User: The target is a hydrogenase expression/formation protein from Alphaproteobacteria.

Target sequence: MQSDDPFLQALLAELRMLLAQLLESGESGQIDLLRLPMAPAQTEALRALLGQGEIVITLEAEGPSRIEETRLSGVWWVEHHDRAGHLVARLLEVAAVPEIVPAAAPDIGASLGVLSGEDAGKAET

Starting nanobody, numbered sequentially: DVQLQESGGGLVQAGGSLRLSCAASGSISSEYITGWWRQAPGKEREFVARIFISGNIDLADSVKGRFTISIDSAENTLALQMNRLKPEDTAVYYCFADDGDKYWGQGTQVTVSS

Here is the predicted structure of the unmutated complex.
Amino acid sequence: MQSDDPFLQALLAELRMLLAQLLESGESGQIDLLRLPMAPAQTEALRALLGQGEIVITLEAEGPSRIEETRLSGVWWVEHHDRAGHLVARLLEVAAVPEIVPAAAPDIGASLGVLSGEDAGKAET
Amino acid sequence: DVQLQESGGGLVQAGGSLRLSCAASGSISSEYITGWWRQAPGKEREFVARIFISGNIDLADSVKGRFTISIDSAENTLALQMNRLKPEDTAVYYCFADDGDKYWGQGTQVTVSS
């Protein structure tokens, strides 16, 4: 996978390093695209280059998030919006599973409380 | 093309510190992976440190915790702070930039005496 755009080539080289890291040690990583000096055309070219895989994840946290698997296994296109609908994050996440997807232990604990009839109404935060 | 010039090399005793600088002829923070490689006598050039355009840093295992890499965007310079130097750090240090093609400086000698 290559691009004639030197900026996109540099991003692909970084993704290669992050994928190697993930494969060798299990360590995940990311590239924050919103903090980069990218023209809209470069963003669209990168998205087209990486393509779309089989998995799309949507979730509602402190605003809607959309996470799309790219054609590269372990590389995810992540967009997060605030409650007002503004895009607040766009990143490439390199991980086996996007970090926001697994349930957190406090949330699991709250679920146990719901099923047990205990502090179920107080576990949400 | 970008042109690169290293400075800051020299002779230092083991346990000491040196700071290398690399001046670039054009902007290096937005279009280039930049970094440092080194070559000891009789050895192949080996990776030391690099900064990706996103700001993520990659360090060779042999220098982690001792070396720090940074870019000064206003001065358009790449720096390598080398602490707790060891005799095995003795080498010619090369600044590099990579945009799909690789660009190298002339090198600066670092000698660490025991």

All structures and binding effects here are computed, not measured.

Describe the predicted binding consequence of the F52H/D99M variant.

Expert: A large decline. The binder's F52, in CDR2, packs against target E14 and M17, while D99 in CDR3 only grazes target P6 and Q9. The variant has no reliable pose. Histidine may be too polar to replace F52, but neither mutation is isolated.

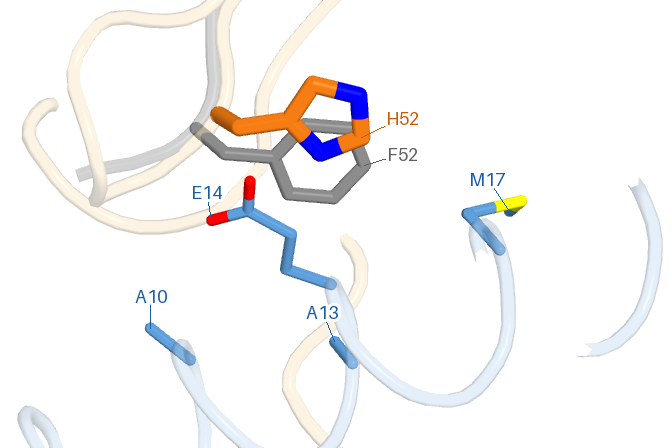
F52H near target A10, A13, E14 and M17, with the old side chain gray, the new one orange and target residues blue. In every panel, a dashed line is a polar contact in that particular model; the text goes by what most predictions agree on, which may be fewer bonds.

User: For predicted binding, is D99G an upgrade or a downgrade?

Expert: A large upgrade, and it becomes the template. Glycine still only brushes target P6, but the binder's S54 gains packing against target I31. The binder may settle differently, though these contacts hardly explain so large a gain.

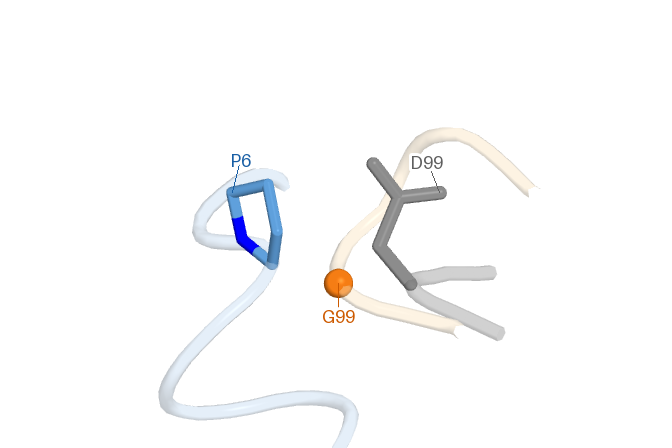
D99G beside target P6.

User: Is predicted binding preserved in the T34V variant?

Expert: Preserved and improved, so V34 joins the template. Neither side chain at this CDR1 position steadily touches the target. Replacing a hydroxyl with a methyl might help the nanobody's own packing, an indirect effect the contacts cannot confirm.

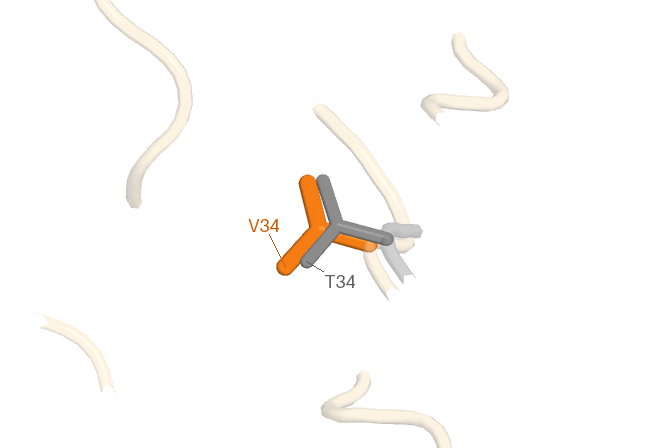
T34V, with no target residue close enough to draw.

User: Is N56E/D58W predicted to bind better than the template?

Expert: No, far worse, with no dependable pose. In CDR2, N56 hydrogen-bonds to target E14 and the Q30 backbone and packs against L18, while D58 rests on target M17. Glutamate could repel E14 and tryptophan could crowd the site; either may be responsible.

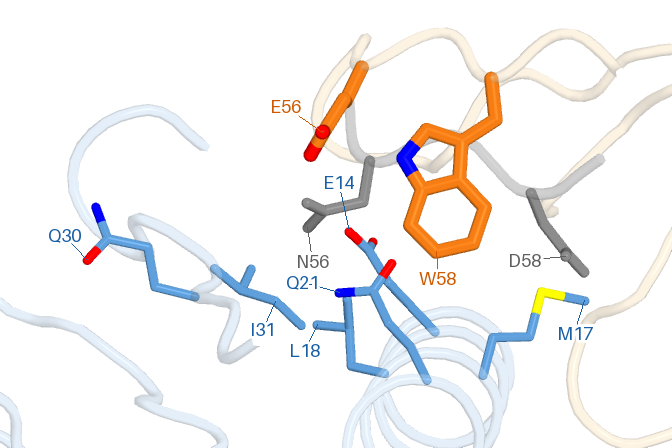
N56E and D58W near target E14, M17, L18 and Q30.

User: Briefly, what is the predicted effect of D58Y?

Expert: A steep decline. Tyrosine keeps the contact with target M17, adds packing on E14 and L18, and hydrogen-bonds to E14. However, the binder's S54 loses its backbone hydrogen bond to E14 and its packing on target I31 and L36. The new contacts apparently come at the expense of more valuable ones.

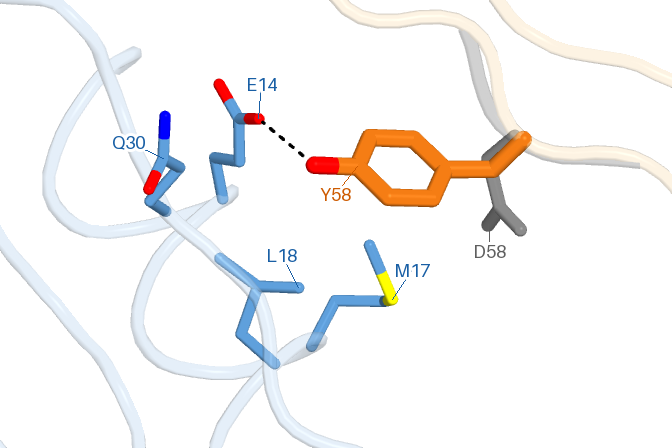
D58Y near target E14, M17 and L18, with the old binder laid onto the new pose.

User: Is S54D a predicted upgrade or downgrade?

Expert: A major downgrade, leaving no credible pose. The binder's S54 hydrogen-bonds to target E14 through both backbone and side chain, and fits against I31 and L36. Aspartate probably disrupts this by replacing a small hydrogen-bond donor with a negative charge beside E14.

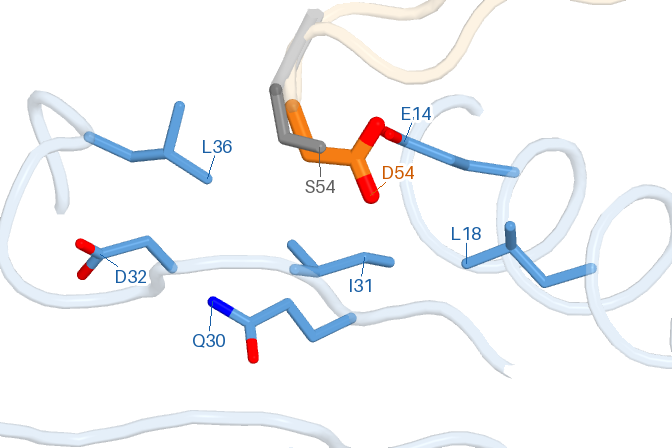
S54D near target E14, I31 and L36, laid onto the template's pose.

User: Does I57Y/G100I preserve predicted binding?

Expert: Yes, essentially unchanged, and the template stays. Tyrosine at CDR2 position 57 skims target M17, as isoleucine does. In CDR3, I100 packs against target P6, which glycine only brushes. These positions seem peripheral, and the added contact brings no net benefit.

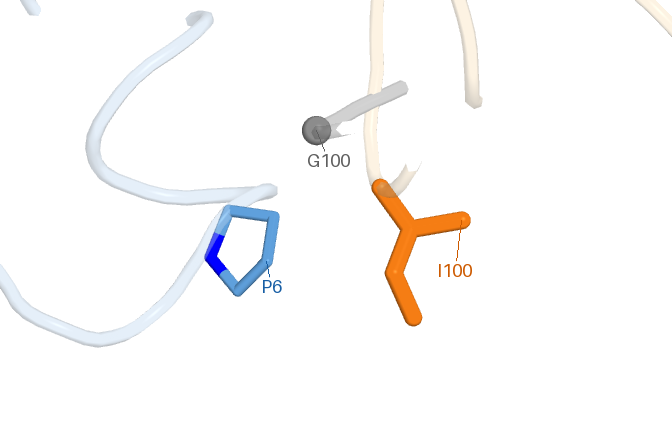
G100I beside target P6.

User: Is S30L/F52H expected to be a better binder than the template?

Expert: No, a much poorer one, without a reliable pose. S30 in CDR1 only grazes target F7 and P37, whereas the template's F52 packs against target A13, E14 and M17. Both variants containing F52H fare badly, which casts suspicion on it without isolating it.

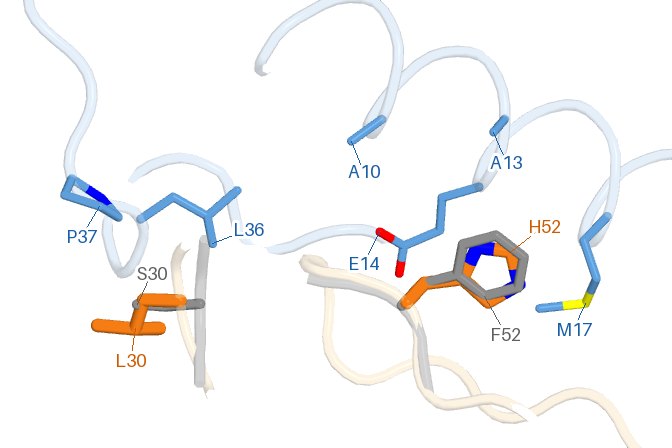
F52H and S30L near target A13, E14, M17 and P37, laid onto the template's pose.

User: Sum up the predicted consequence of S54D/N56H.

Expert: A sharp decline, with no settled pose. The mutations replace both binder residues that hydrogen-bond to target E14, and N56 also links to the target's Q30 backbone. S54D is very damaging alone, so we learn only that histidine does not rescue it.

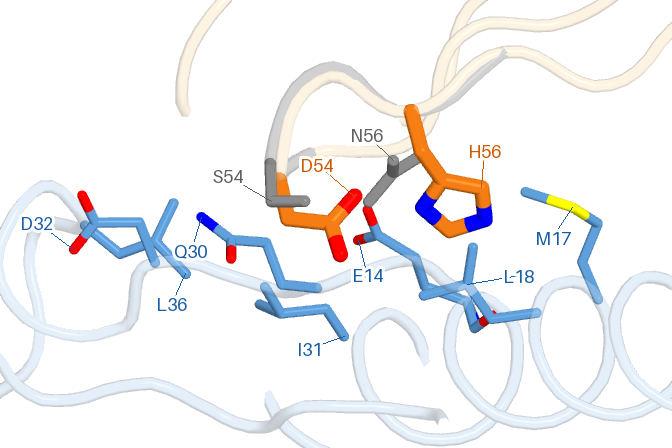
S54D and N56H near target E14, Q30 and I31, laid onto the template's pose.

User: In the predictions, is S54G/G55S a step up or down?

Expert: A long step down, and no pose is dependable. Glycine at 54 removes the hydroxyl that bonds to target E14. The binder's G55 hardly touches E14, but may allow a CDR2 turn that serine strains. Their effects cannot be separated.

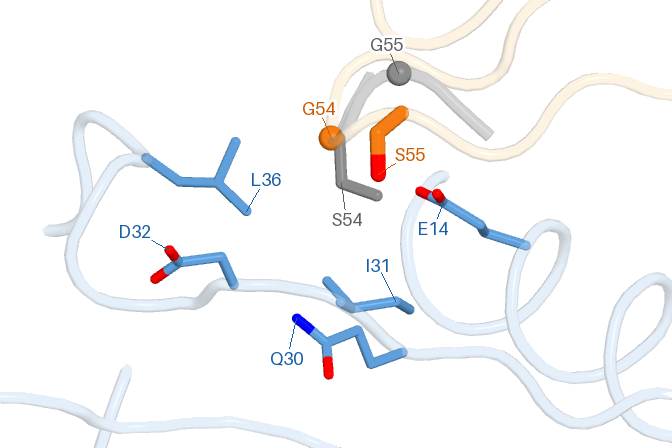
S54G and G55S near target E14, I31 and L36, laid onto the template's pose.

User: Is predicted binding maintained with D58V?

Expert: No, it is greatly reduced, with no convincing pose. D58 packs only against target M17, which would seem to suit valine. Since tyrosine also fares badly, aspartate may help shape or orient CDR2; its one contact does not explain the sensitivity.

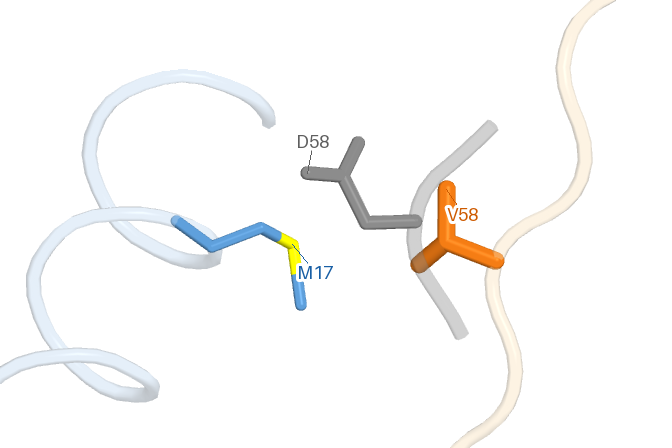
D58V beside target M17.

User: Does I53L/G99D outperform the template in predicted binding?

Expert: Yes, and both mutations are carried forward. In CDR2, I53 packs against target F7, A10 and L11; leucine keeps F7 and L11 and exchanges A10 for L36, which the binder's S54 stops touching. Y32 in CDR1 gains packing on target P6, F7 and A10. The restored D99 makes no steady contact. Leucine's branching plausibly fits this hydrophobic patch better, but neither mutation is tested alone here.

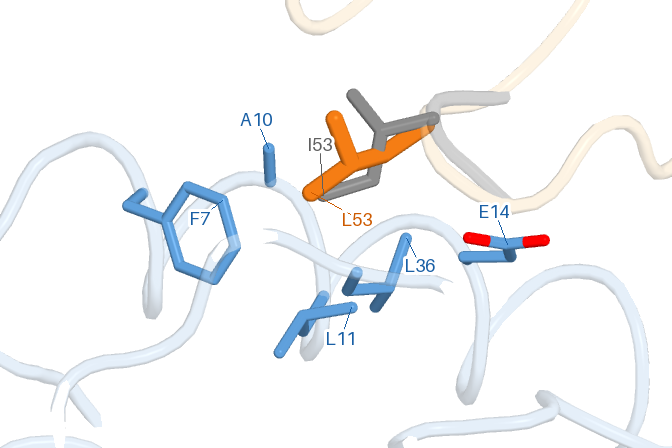
I53L among target F7, A10, L11 and L36.

User: In short, what is predicted for F52N/G55A?

Expert: A severe decline, with no trustworthy pose. Asparagine removes the ring lying against target A13, E14 and M17, while alanine may restrict the turn at G55, which only skims E14. Either could contribute.

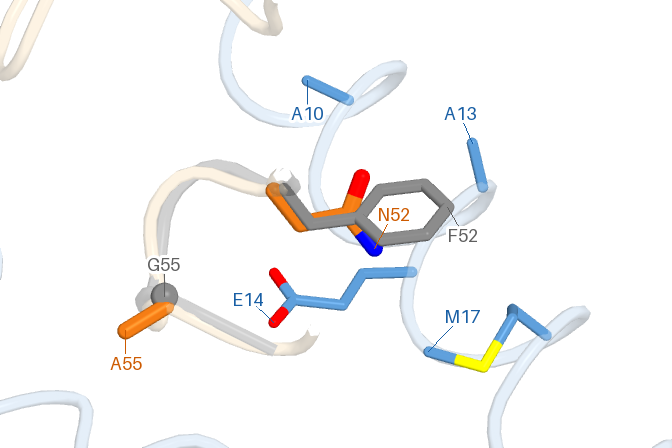
F52N and G55A near target A13, E14 and M17, laid onto the template's pose.

User: Is S54Q/N56M expected to be an upgrade or a downgrade?

Expert: A large downgrade, again without a reliable pose. Glutamine may be too long for serine's place by target E14 and I31, and methionine cannot reproduce asparagine's hydrogen bonds to target E14 and Q30. The share of each is unknown.

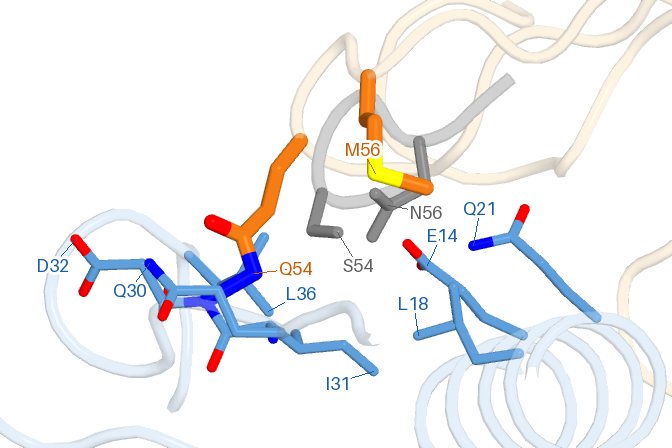
S54Q and N56M near target E14, L18, Q30 and I31.

User: Is predicted binding preserved in Y32R/L53F?

Expert: No, it drops sharply, and the pose is uncertain. Y32 covers target P6, F7 and A10, while L53 sits against target F7, L11 and L36. Arginine brings charge to a nonpolar surface and phenylalanine may be too bulky, but neither is isolated.

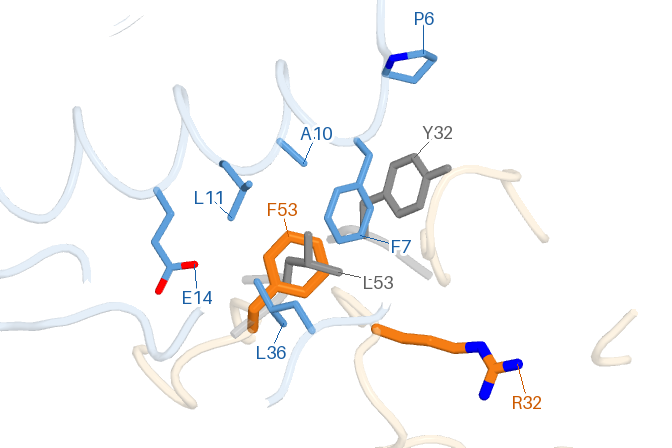
L53F and Y32R near target P6, F7, A10, L11 and L36.

User: Is L53M predicted to bind better than the template?

Expert: No, they are on par, so L53 stays. Methionine keeps leucine's contacts with target F7, L11 and L36 and adds A10. The patch appears to accept either aliphatic shape.

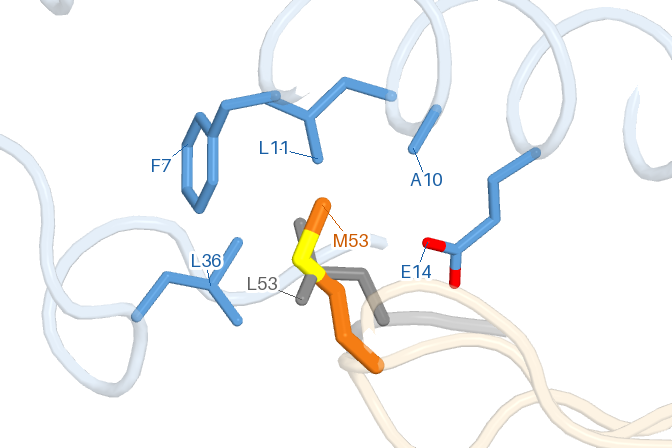
L53M among target F7, A10, L11 and L36.

User: Briefly describe the predicted consequence of F52I.

Expert: A large decline, with no dependable pose. Isoleucine is still hydrophobic, so F52's packing against target A13, E14 and M17 probably depends on its broad, flat ring. This also fits the histidine and asparagine variants.

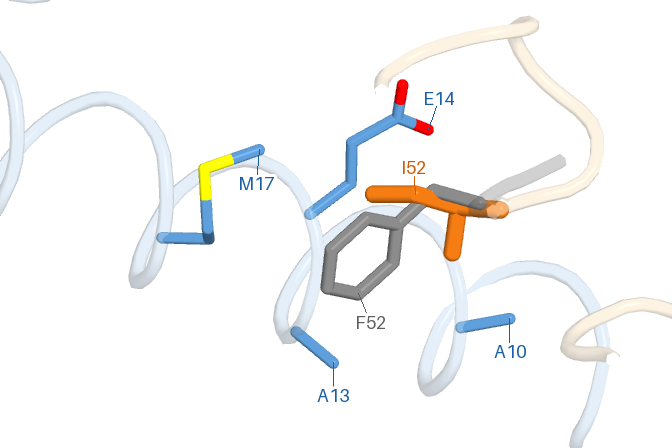
F52I near target A13, E14 and M17, laid onto the template's pose.

User: Which design is best overall, and what does this target want?

Expert: The best is the template from the I53L/G99D variant, with a confidently modelled interface and far better predicted binding than the start. Position 99 is aspartate again, so its net mutations are T34V and I53L.

Final sequence: DVQLQESGGGLVQAGGSLRLSCAASGSISSEYIVGWWRQAPGKEREFVARIFLSGNIDLADSVKGRFTISIDSAENTLALQMNRLKPEDTAVYYCFADDGDKYWGQGTQVTVSS

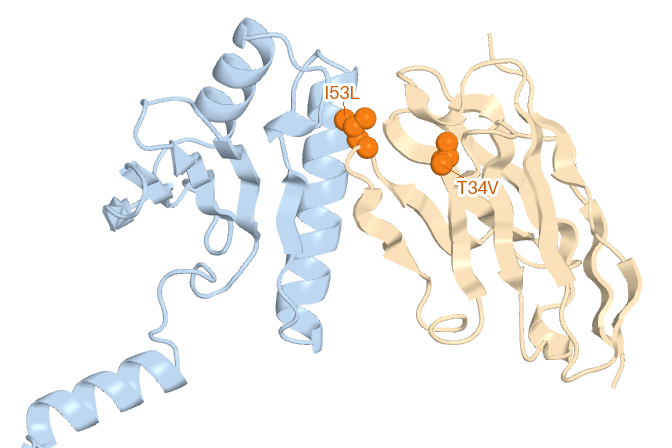
The final complex, with the target pale blue, the binder pale orange and side chains differing from the start as orange spheres.

The predictions favor a binder whose CDR2 combines hydrophobic packing with hydrogen bonds around the target's helical E14. They favor phenylalanine at binder position 52 against target A13, E14 and M17, and leucine or methionine at 53 against target F7, L11 and L36. Small, neutral S54 and N56 supply the bonds to E14, with N56 also reaching the target's Q30 backbone. D58 is worth keeping beside target M17. In CDR1, Y32 covers target P6, F7 and A10, I33 adds packing on A10, and valine is preferred at 34.

The predictions argue against negative charge at 54, isoleucine at 52, and tyrosine or valine at 58. Changes to Y32, G55 or N56, and phenylalanine at 53, look risky, though they appear only in paired mutations. Extra contacts are not enough, especially if they cost S54 its hold on target E14 and I31.